Engineer: This site is a hard one to hold. The target's surface here is mostly small and greasy, with alanine after alanine along its helices, so there are few large side chains to grip. Among them sit an arginine, an aspartate and some glutamine, which want charge or polarity answered. A short helical binder has to fill the shallow greasy part without mishandling the polar part. The target is a helix-turn-helix DNA binding domain protein from Gustavvirus, and the binder is a 70-residue minibinder.

Target sequence: MSAKRVNVHNILLAADARDAAVAIQRDPSLAAASVITRESQLYGLMVDEWHITERAASNMRDLNKMVRYLRARSALTETLRARGEL

Starting binder: METGKELIEKIENILKEAKRKFKEAPLSEKEKEEVFEKAVELAKKVEGASEEDRDEFYEKKVGILKILNQ

Modelled complex:
């Protein structure tokens, strides 16, 4: 049996819900992404790919911390996939 | 002038109706366009609402856009 199927998220990091709506309207491929506007919404998620809006990149208080977290979670996902555990 | 709460109710109803129709079949391009235009018209009105109400409104609009781009 393959590893238990878990929800792996593609993340859209946006400054707020309006920013997310604008981003999705401009790039519909982002519609499937999990919208994150606060750091607390990220914890516990299995992360694959991630995207950051211009406004989030310019305005988020803890951008560097969140980017480091996203990179670590995405690397974990890649590792688990290479081991056949996703 | 419509309040932020009234605008949230209206966009929530649009979202609920879109979800209901999508459960039965993918939305036609005409239906998608109609839903999108209704949401855009409401969004013009929400600019004067509180930040909290604008945020809740746009959470519903994100939900609509996700349905429309399925």
């Amino acid at each position: 049996m393959s590893a238990k199927r878990v929800n792996v998220h593609n993340i859209l990091l946006a400054a707020d819900a309006r920013d997310a709506a604008v981003a999705i309207q401009r790039d519909p491929s982002l519609a499937a992404a999990s919208v994150i506007t606060r750091e607390s919404q990220l914890y516990g998620l299995m992360v694959d790919e991630w995207h950051i809006t211009e406004r989030a990149a310019s305005n988020m208080r803890d951008l560097n911390k969140m980017v480091r977290y996203l990179r670590a979670r995405s690397a974990l996902t890649e590792t688990l996939r290479a081991r056949g555990e996703l | 002038m419509e309040t932020g709460k009234e605008l949230i109710e209206k966009i929530e109803n649009i979202l609920k109706e879109a979800k209901r129709k999508f459960k039965e079949a993918p939305l036609s391009e005409k239906e998608k366009e109609e839903v999108f235009e209704k949401a855009v018209e409401l969004a013009k009105k929400v600019e004067g609402a509180s930040e909290e109400d604008r945020d809740e409104f746009y959470e519903k609009k994100v939900g609509i856009l996700k349905i429309l781009n399925q």

How does the starting binder meet the site?

Analyst: Mostly through its third helix. There, the binder's Y58 lies against the target's A17 and R18, V62 against A20 and A21, L65 against A21, and N69 against P28. K66 hydrogen-bonds to the backbone of A31 and A33. From the binder's second helix, F36 covers the target's Q25 and E47 forms a salt bridge with R18. Bear in mind that the structures and the binding outcomes alike are computed from predicted interfaces; none of this has been measured.

Engineer: Start with K61 on the third helix. Explain whether the K to M change at position 61 gains or loses affinity compared with the incumbent.

Analyst: It loses affinity, by prediction, so the starting design stays the incumbent. K61 only grazes the target's Q25, and the model finds no reliable placement for M61. A likely reason is that a charged side chain suits this polar neighbour better than a greasy one.

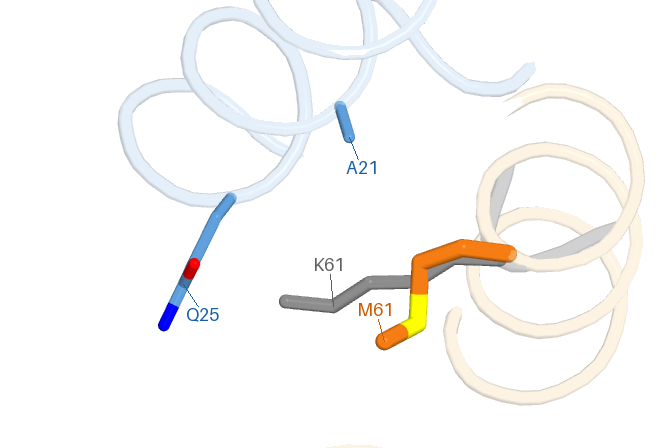
K to M at position 61 near the target's A21 and Q25, with the old side chain in gray, the new one in orange and the target's residues in blue. Dashes in these pictures mark polar contacts in a single prediction; the text follows the consensus of the predictions, so the two can differ.

Engineer: I'm planning to introduce two changes on the third helix, D to Y at position 55 and K to T at position 61. What happens to binding?

Analyst: Binding is predicted to decrease, and the incumbent stands. D55 lightly touches the target's D16 and A17, and K61 grazes Q25; neither replacement is placed with any certainty. T61 gives up the lysine's charge, as M61 did, which may contribute, but the pair can't be separated here.

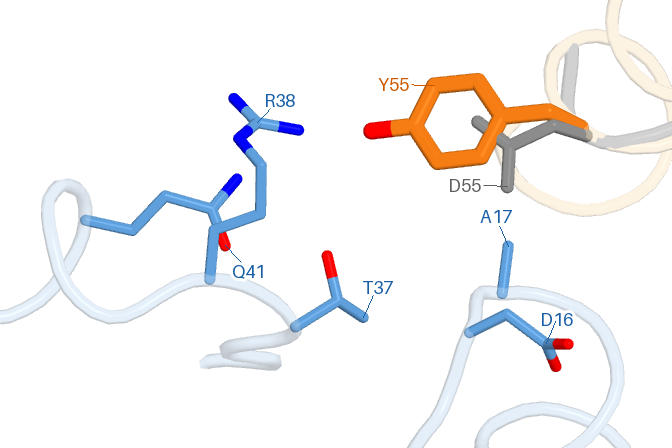
D to Y at position 55, the variant laid onto the earlier design's pose, near the target's D16, A17, T37, R38 and Q41.

Engineer: How would binding shift if the binder took on E to A at position 24, in the first helix, and V to Q at position 40, in the second?

Analyst: It would probably strengthen, and by a large predicted margin. Both changes carry forward. Position 24 has no lasting contact with the target before or after. V40 had none either, while Q40 just reaches the target's Q25. A polar side chain plausibly suits that glutamine better than valine, but so slight a contact hardly accounts for so large a gain, and the two changes arrive together.

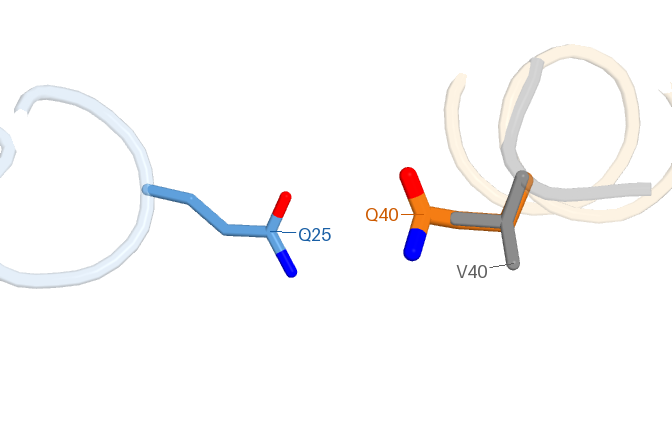
V to Q at position 40 beside the target's Q25.

Engineer: Is the candidate with Y to R at position 58 and N to T at position 69 worth pursuing for binding?

Analyst: No, it is predicted to bind far worse, and the incumbent keeps its place. Both positions are on the third helix. Y58 rests on the target's A17 and R18, and N69 on P28; the model places neither R58 nor T69 dependably. Setting an arginine near the target's own R18 invites charge repulsion, which may be part of the loss, though the share due to T69 is unknown.

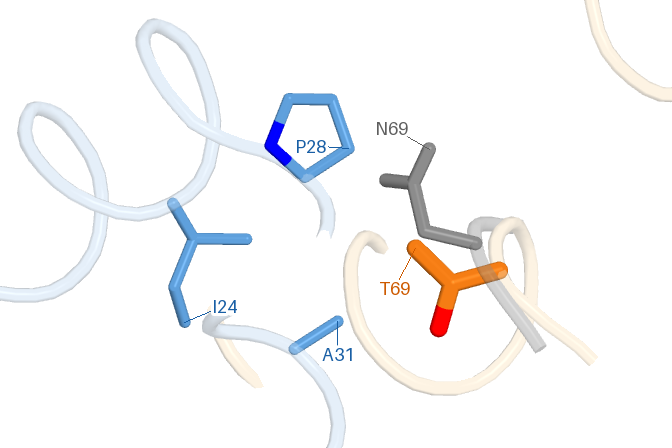
N to T at position 69, the variant laid onto the earlier design's pose, near the target's I24, P28 and A31.

Engineer: Comment on whether V to I at position 62, mid-way along the third helix's contact face, favours or disfavours binding.

Analyst: It does neither; predicted binding is about the same, and the incumbent is kept unchanged. V62 sits against the target's A20 and A21, while I62 sits against A17 and A21. One greasy side chain replaces another on an alanine surface, so a near-even trade is a reasonable reading.

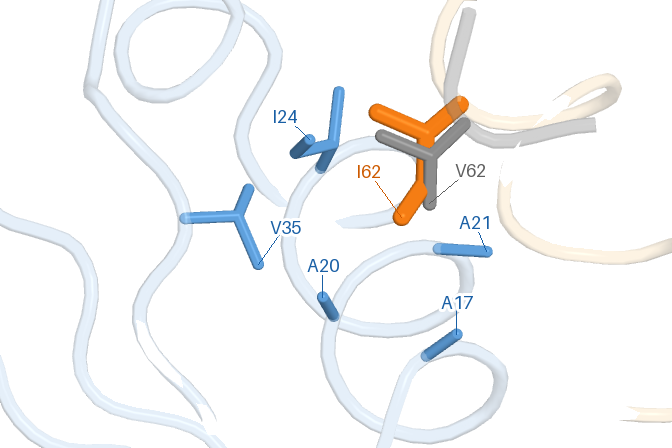
V to I at position 62 among the target's A17, A20, A21, I24 and V35.

Engineer: Tell me plainly whether D to S at position 55 helps or harms the binder's binding.

Analyst: Harms, and the predicted loss is large. The incumbent keeps D55. This is a single change, so the loss belongs to it. D55 only brushes the target's D16 and A17, and S55 has no dependable placement. The contacts don't explain the size of the effect: D16 is acidic too, so charge attraction between those two can't be what is lost.

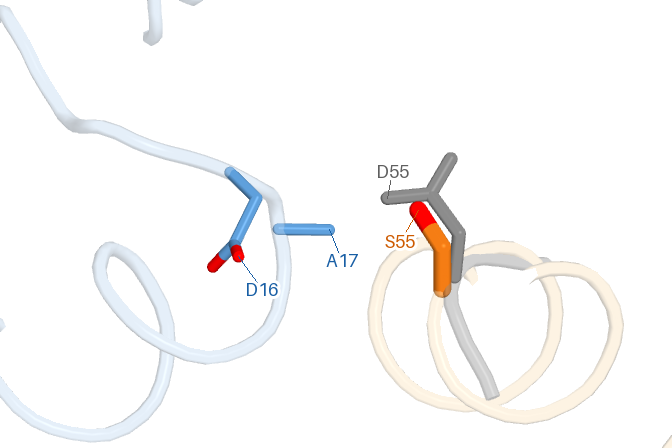
D to S at position 55, the variant laid onto the earlier design's pose, near the target's D16 and A17.

Engineer: Now the second helix. Explain whether F to N at position 36 gains or loses affinity compared with the incumbent.

Analyst: It gains affinity, with a large predicted improvement, and N36 carries forward. F36 lay against the target's Q25; N36 touches it only lightly. Less contact with a better result suggests that matching polarity matters more here than greasy coverage, since asparagine suits a glutamine neighbour better than a phenyl ring does.

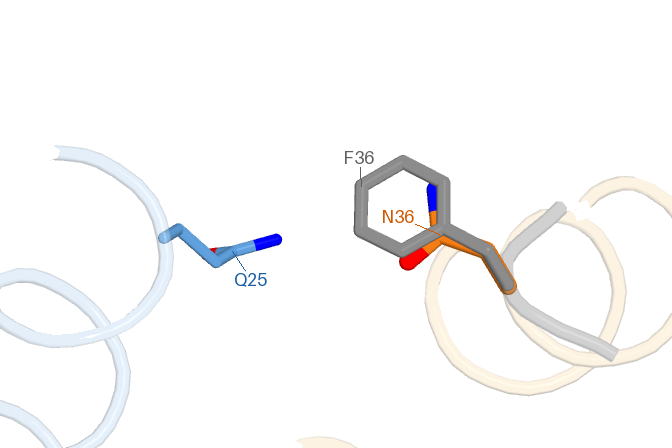
F to N at position 36 beside the target's Q25.

Engineer: I'm planning to introduce D to N at position 55 with K to M at position 66, both on the third helix. What happens to binding?

Analyst: Binding is predicted to decrease sharply, and the incumbent stays. K66 hydrogen-bonds to the backbone of the target's A31 and A33 and rests on A31; methionine cannot offer that hydrogen bond, a likely cost. D55 also loses its charge, and S55 has already fared badly there, so the blame may be shared. Neither new side chain is placed with confidence.

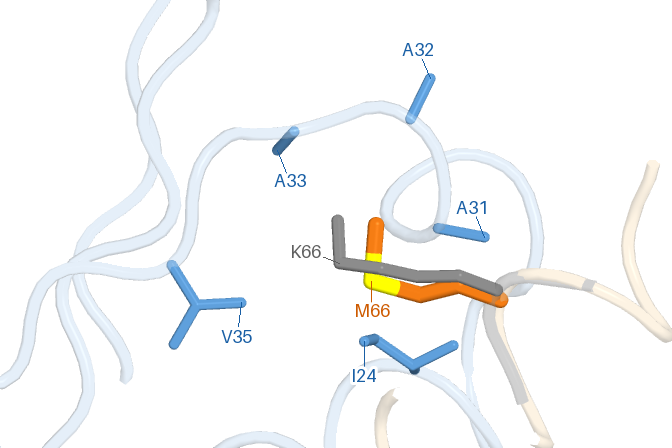
K to M at position 66, the variant laid onto the earlier design's pose, near the target's I24, A31, A32, A33 and V35.

Engineer: How would binding shift if the binder took on E to R at position 47, on the second helix?

Analyst: It would likely weaken, by a large predicted margin, so E47 remains in the incumbent. E47 forms a salt bridge with the target's R18. R47 keeps no lasting contact, and the simplest inference is that two positive charges now repel where opposite charges paired.

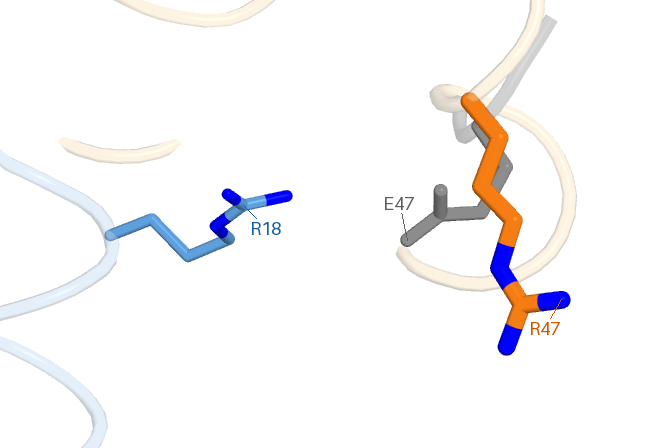
E to R at position 47 beside the target's R18.

Engineer: Is the candidate with A to V at position 39 and L to I at position 65 worth pursuing for binding?

Analyst: No, it is predicted to bind far worse, and neither change is kept. A39, on the second helix, has no lasting contact with the target, while L65, on the third, lies against A21. Neither V39 nor I65 gets a firm placement. Isoleucine is as greasy as leucine, so polarity doesn't explain the loss; shape might, but the pair leaves that open.

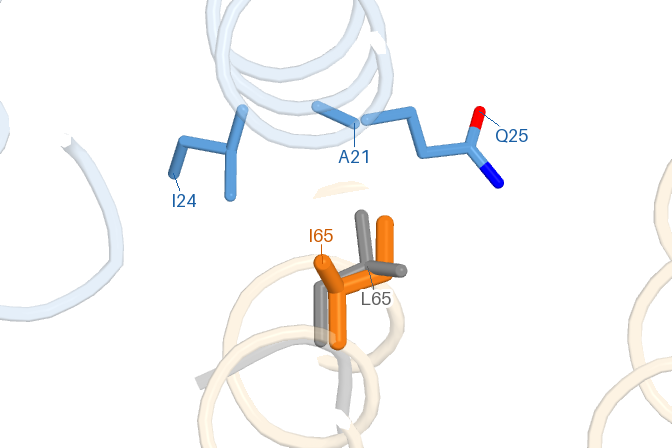
L to I at position 65 near the target's A21, I24 and Q25.

Engineer: Comment on whether N to L at position 36 favours or disfavours binding.

Analyst: It disfavours binding, by prediction, and N36 stays in the incumbent. N36 lightly touches the target's Q25, whereas L36 makes no lasting contact. The salt bridge between the binder's E47 and the target's R18 also disappears from the model. As with F36, a greasy side chain seems a poor partner for that glutamine.

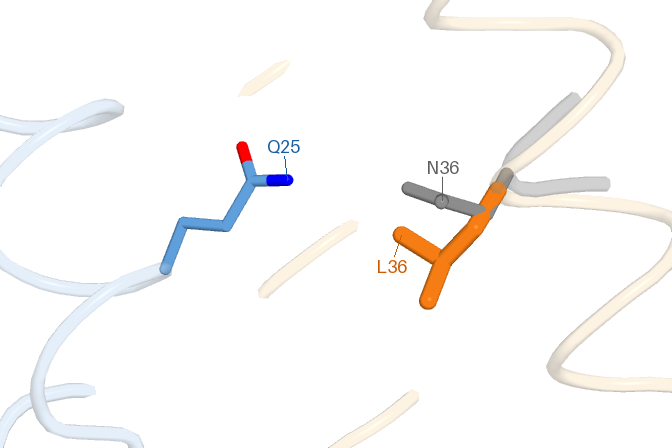
N to L at position 36 beside the target's Q25.

Engineer: Tell me plainly whether Y to R at position 58 together with L to S at position 65 helps or harms binding.

Analyst: Harms, with a large predicted loss, and the incumbent holds. Y58 had rested on the target's A17 and R18, and L65 on A21; both contacts are gone. The whole binder is also modelled in a different pose, so the loss can't be pinned on either position. Swapping two greasy contacts for polar side chains is a plausible cause.

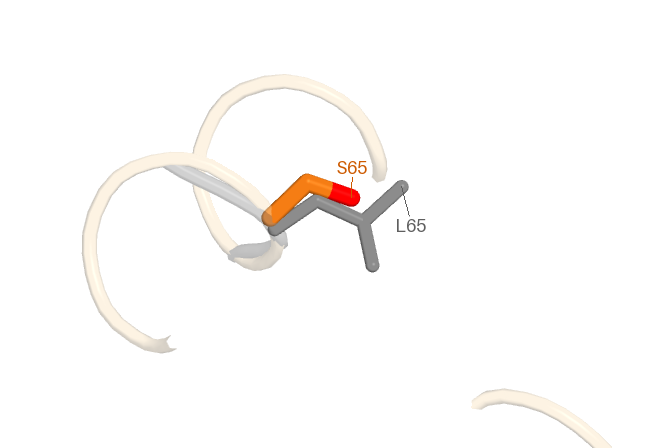
L to S at position 65, with the old binder laid onto the new pose; no target residue is close enough to be drawn.

Engineer: Explain whether Y to I at position 58, on its own, gains or loses affinity compared with the incumbent.

Analyst: It loses affinity, and the predicted drop is large. Y58 stays. With nothing else altered, the loss belongs to this position. Isoleucine is greasy but lacks the broad aromatic ring that tyrosine lays on the target's A17 and R18, which probably matters. The model gives I58 no trustworthy placement.

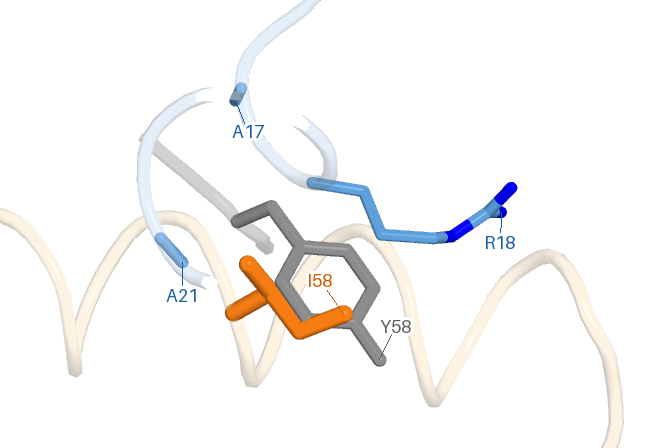
Y to I at position 58 near the target's A17, R18 and A21.

Engineer: I'm planning to introduce Y to F at position 58 and V to K at position 62. What happens to binding?

Analyst: Binding is predicted to decrease by a wide margin, and the incumbent is unchanged. V62 covers the target's A20 and A21, where a lysine would bring charge to a greasy surface; that is the likelier problem. F58 keeps the ring but loses the hydroxyl, and its own effect can't be read from this pair. Neither newcomer is placed reliably.

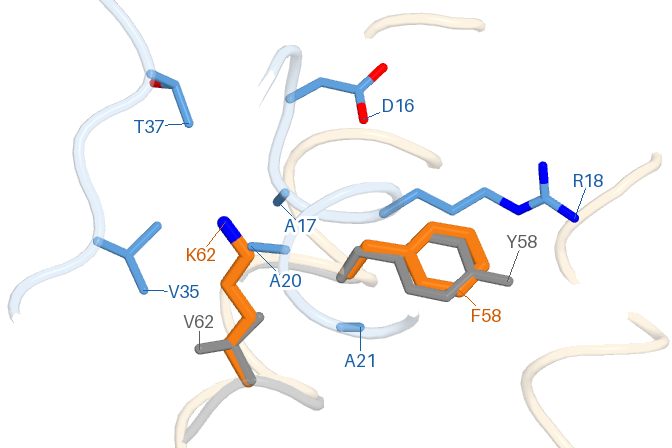
Y to F at position 58 and V to K at position 62, the variant laid onto the earlier design's pose, near the target's D16, A17, R18, A20, A21, V35 and T37.

Engineer: How would binding shift if the binder took on L to V at position 65 and K to A at position 66?

Analyst: It would likely weaken, and greatly, by prediction. Both original residues stay. Alanine cannot make K66's hydrogen bond to the backbone of the target's A31 and A33, and V65 offers less greasy bulk than leucine against A21. Either could contribute, and the model is unsure where both new side chains sit.

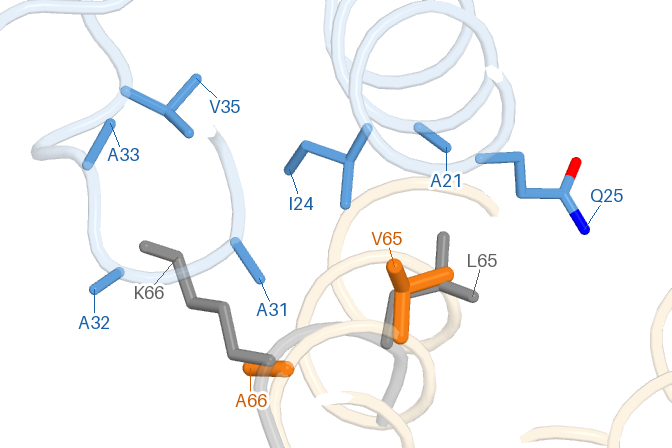
L to V at position 65 and K to A at position 66 near the target's A21, I24, Q25, A31, A32, A33 and V35.

Engineer: Is the candidate with F to E at position 22, on the first helix, and V to I at position 62 worth pursuing for binding?

Analyst: Yes, it is predicted to bind better, and both changes carry forward. Position 22 has no lasting contact with the target before or after. V62 lay on A20 and A21; I62 lies on A17, A21 and V35, so the larger greasy side chain may help. Yet the same change alone made little difference in an earlier incumbent, so the credit stays undivided.

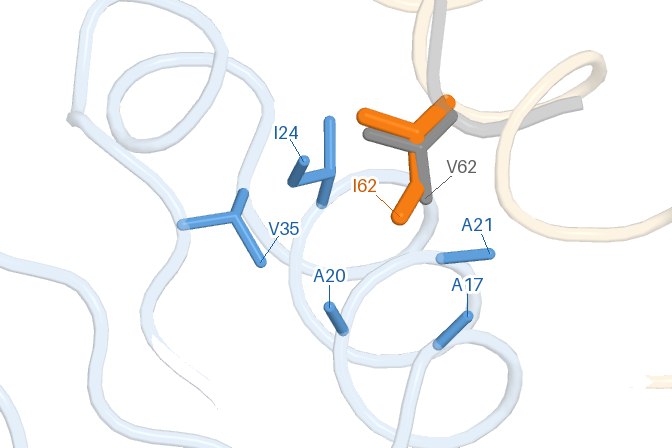
V to I at position 62 among the target's A17, A20, A21, I24 and V35.

Engineer: Comment on whether E to S at position 59 with N to G at position 69, both on the third helix, favours or disfavours binding.

Analyst: It disfavours binding, with a large predicted loss, so the incumbent stands. Residue 59 lightly touches the target's A17 either way. N69 rests on P28, while G69 only skims A31. Glycine has no side chain to cover the proline, a likely contributor, though S59 isn't ruled out.

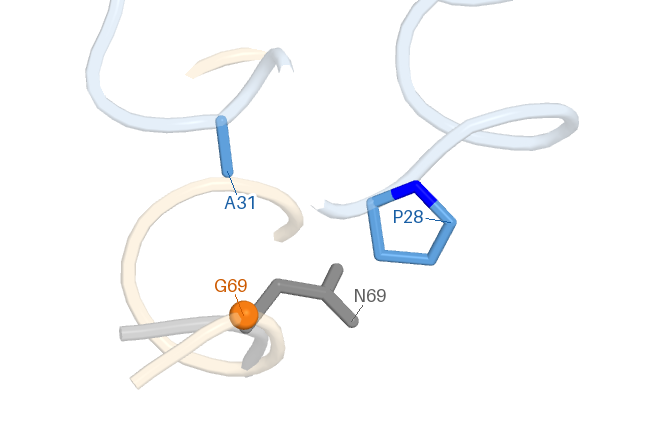
N to G at position 69 near the target's P28 and A31.

Engineer: Which design comes out on top overall, and how does it sit on the target?

Analyst: The incumbent that carries F22E, E24A, F36N, V40Q and V62I. It is predicted to bind far better than the starting binder.

Final binder: METGKELIEKIENILKEAKRKEKAAPLSEKEKEEVNEKAQELAKKVEGASEEDRDEFYEKKIGILKILNQ

In its modelled interface, N36 hydrogen-bonds to the target's Q25. Y58 lies on A17, R18 and A21, I62 on A17, A21 and V35, L65 on A21 and I24, and N69 on P28. K66 still hydrogen-bonds to the backbone of A31 and A33.

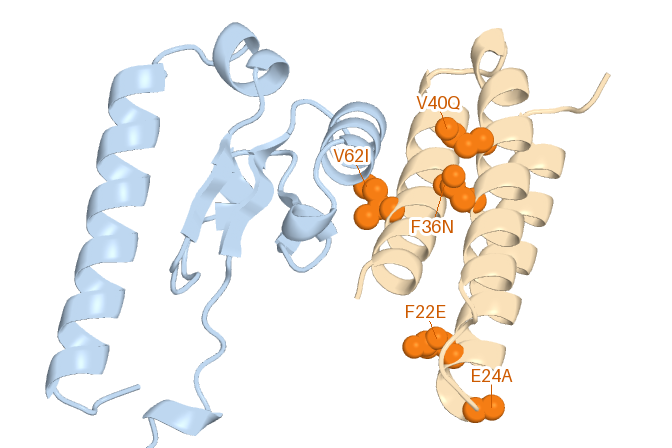
The whole final complex, target in pale blue and binder in pale orange, with the side chains that differ from the start as orange spheres.

Engineer: So what does this target want from a binder?

Analyst: The predictions favor a third helix that keeps a greasy face on the target's alanines. Position 58 wants tyrosine: isoleucine alone is costly, and arginine and phenylalanine both appear in losing pairs. Position 62 wants a greasy side chain, valine or isoleucine, and probably not lysine. Leucine is the safe choice at 65, although every alternative there was tried alongside another change. The same caution applies to K66, whose hydrogen bond looks worth keeping, and to N69 on P28.

Around the target's Q25, the predictions favor polarity. Asparagine at 36 does better than phenylalanine or leucine, and K61 is best left charged. Near R18, keep E47 and avoid a positive charge, even though that salt bridge isn't among the final design's main contacts. Keep D55 too: every replacement tried there comes with a loss, serine on its own included, for reasons the contacts don't show. The changes at 22, 24 and 40 belong to winning pairs, so their separate worth remains open.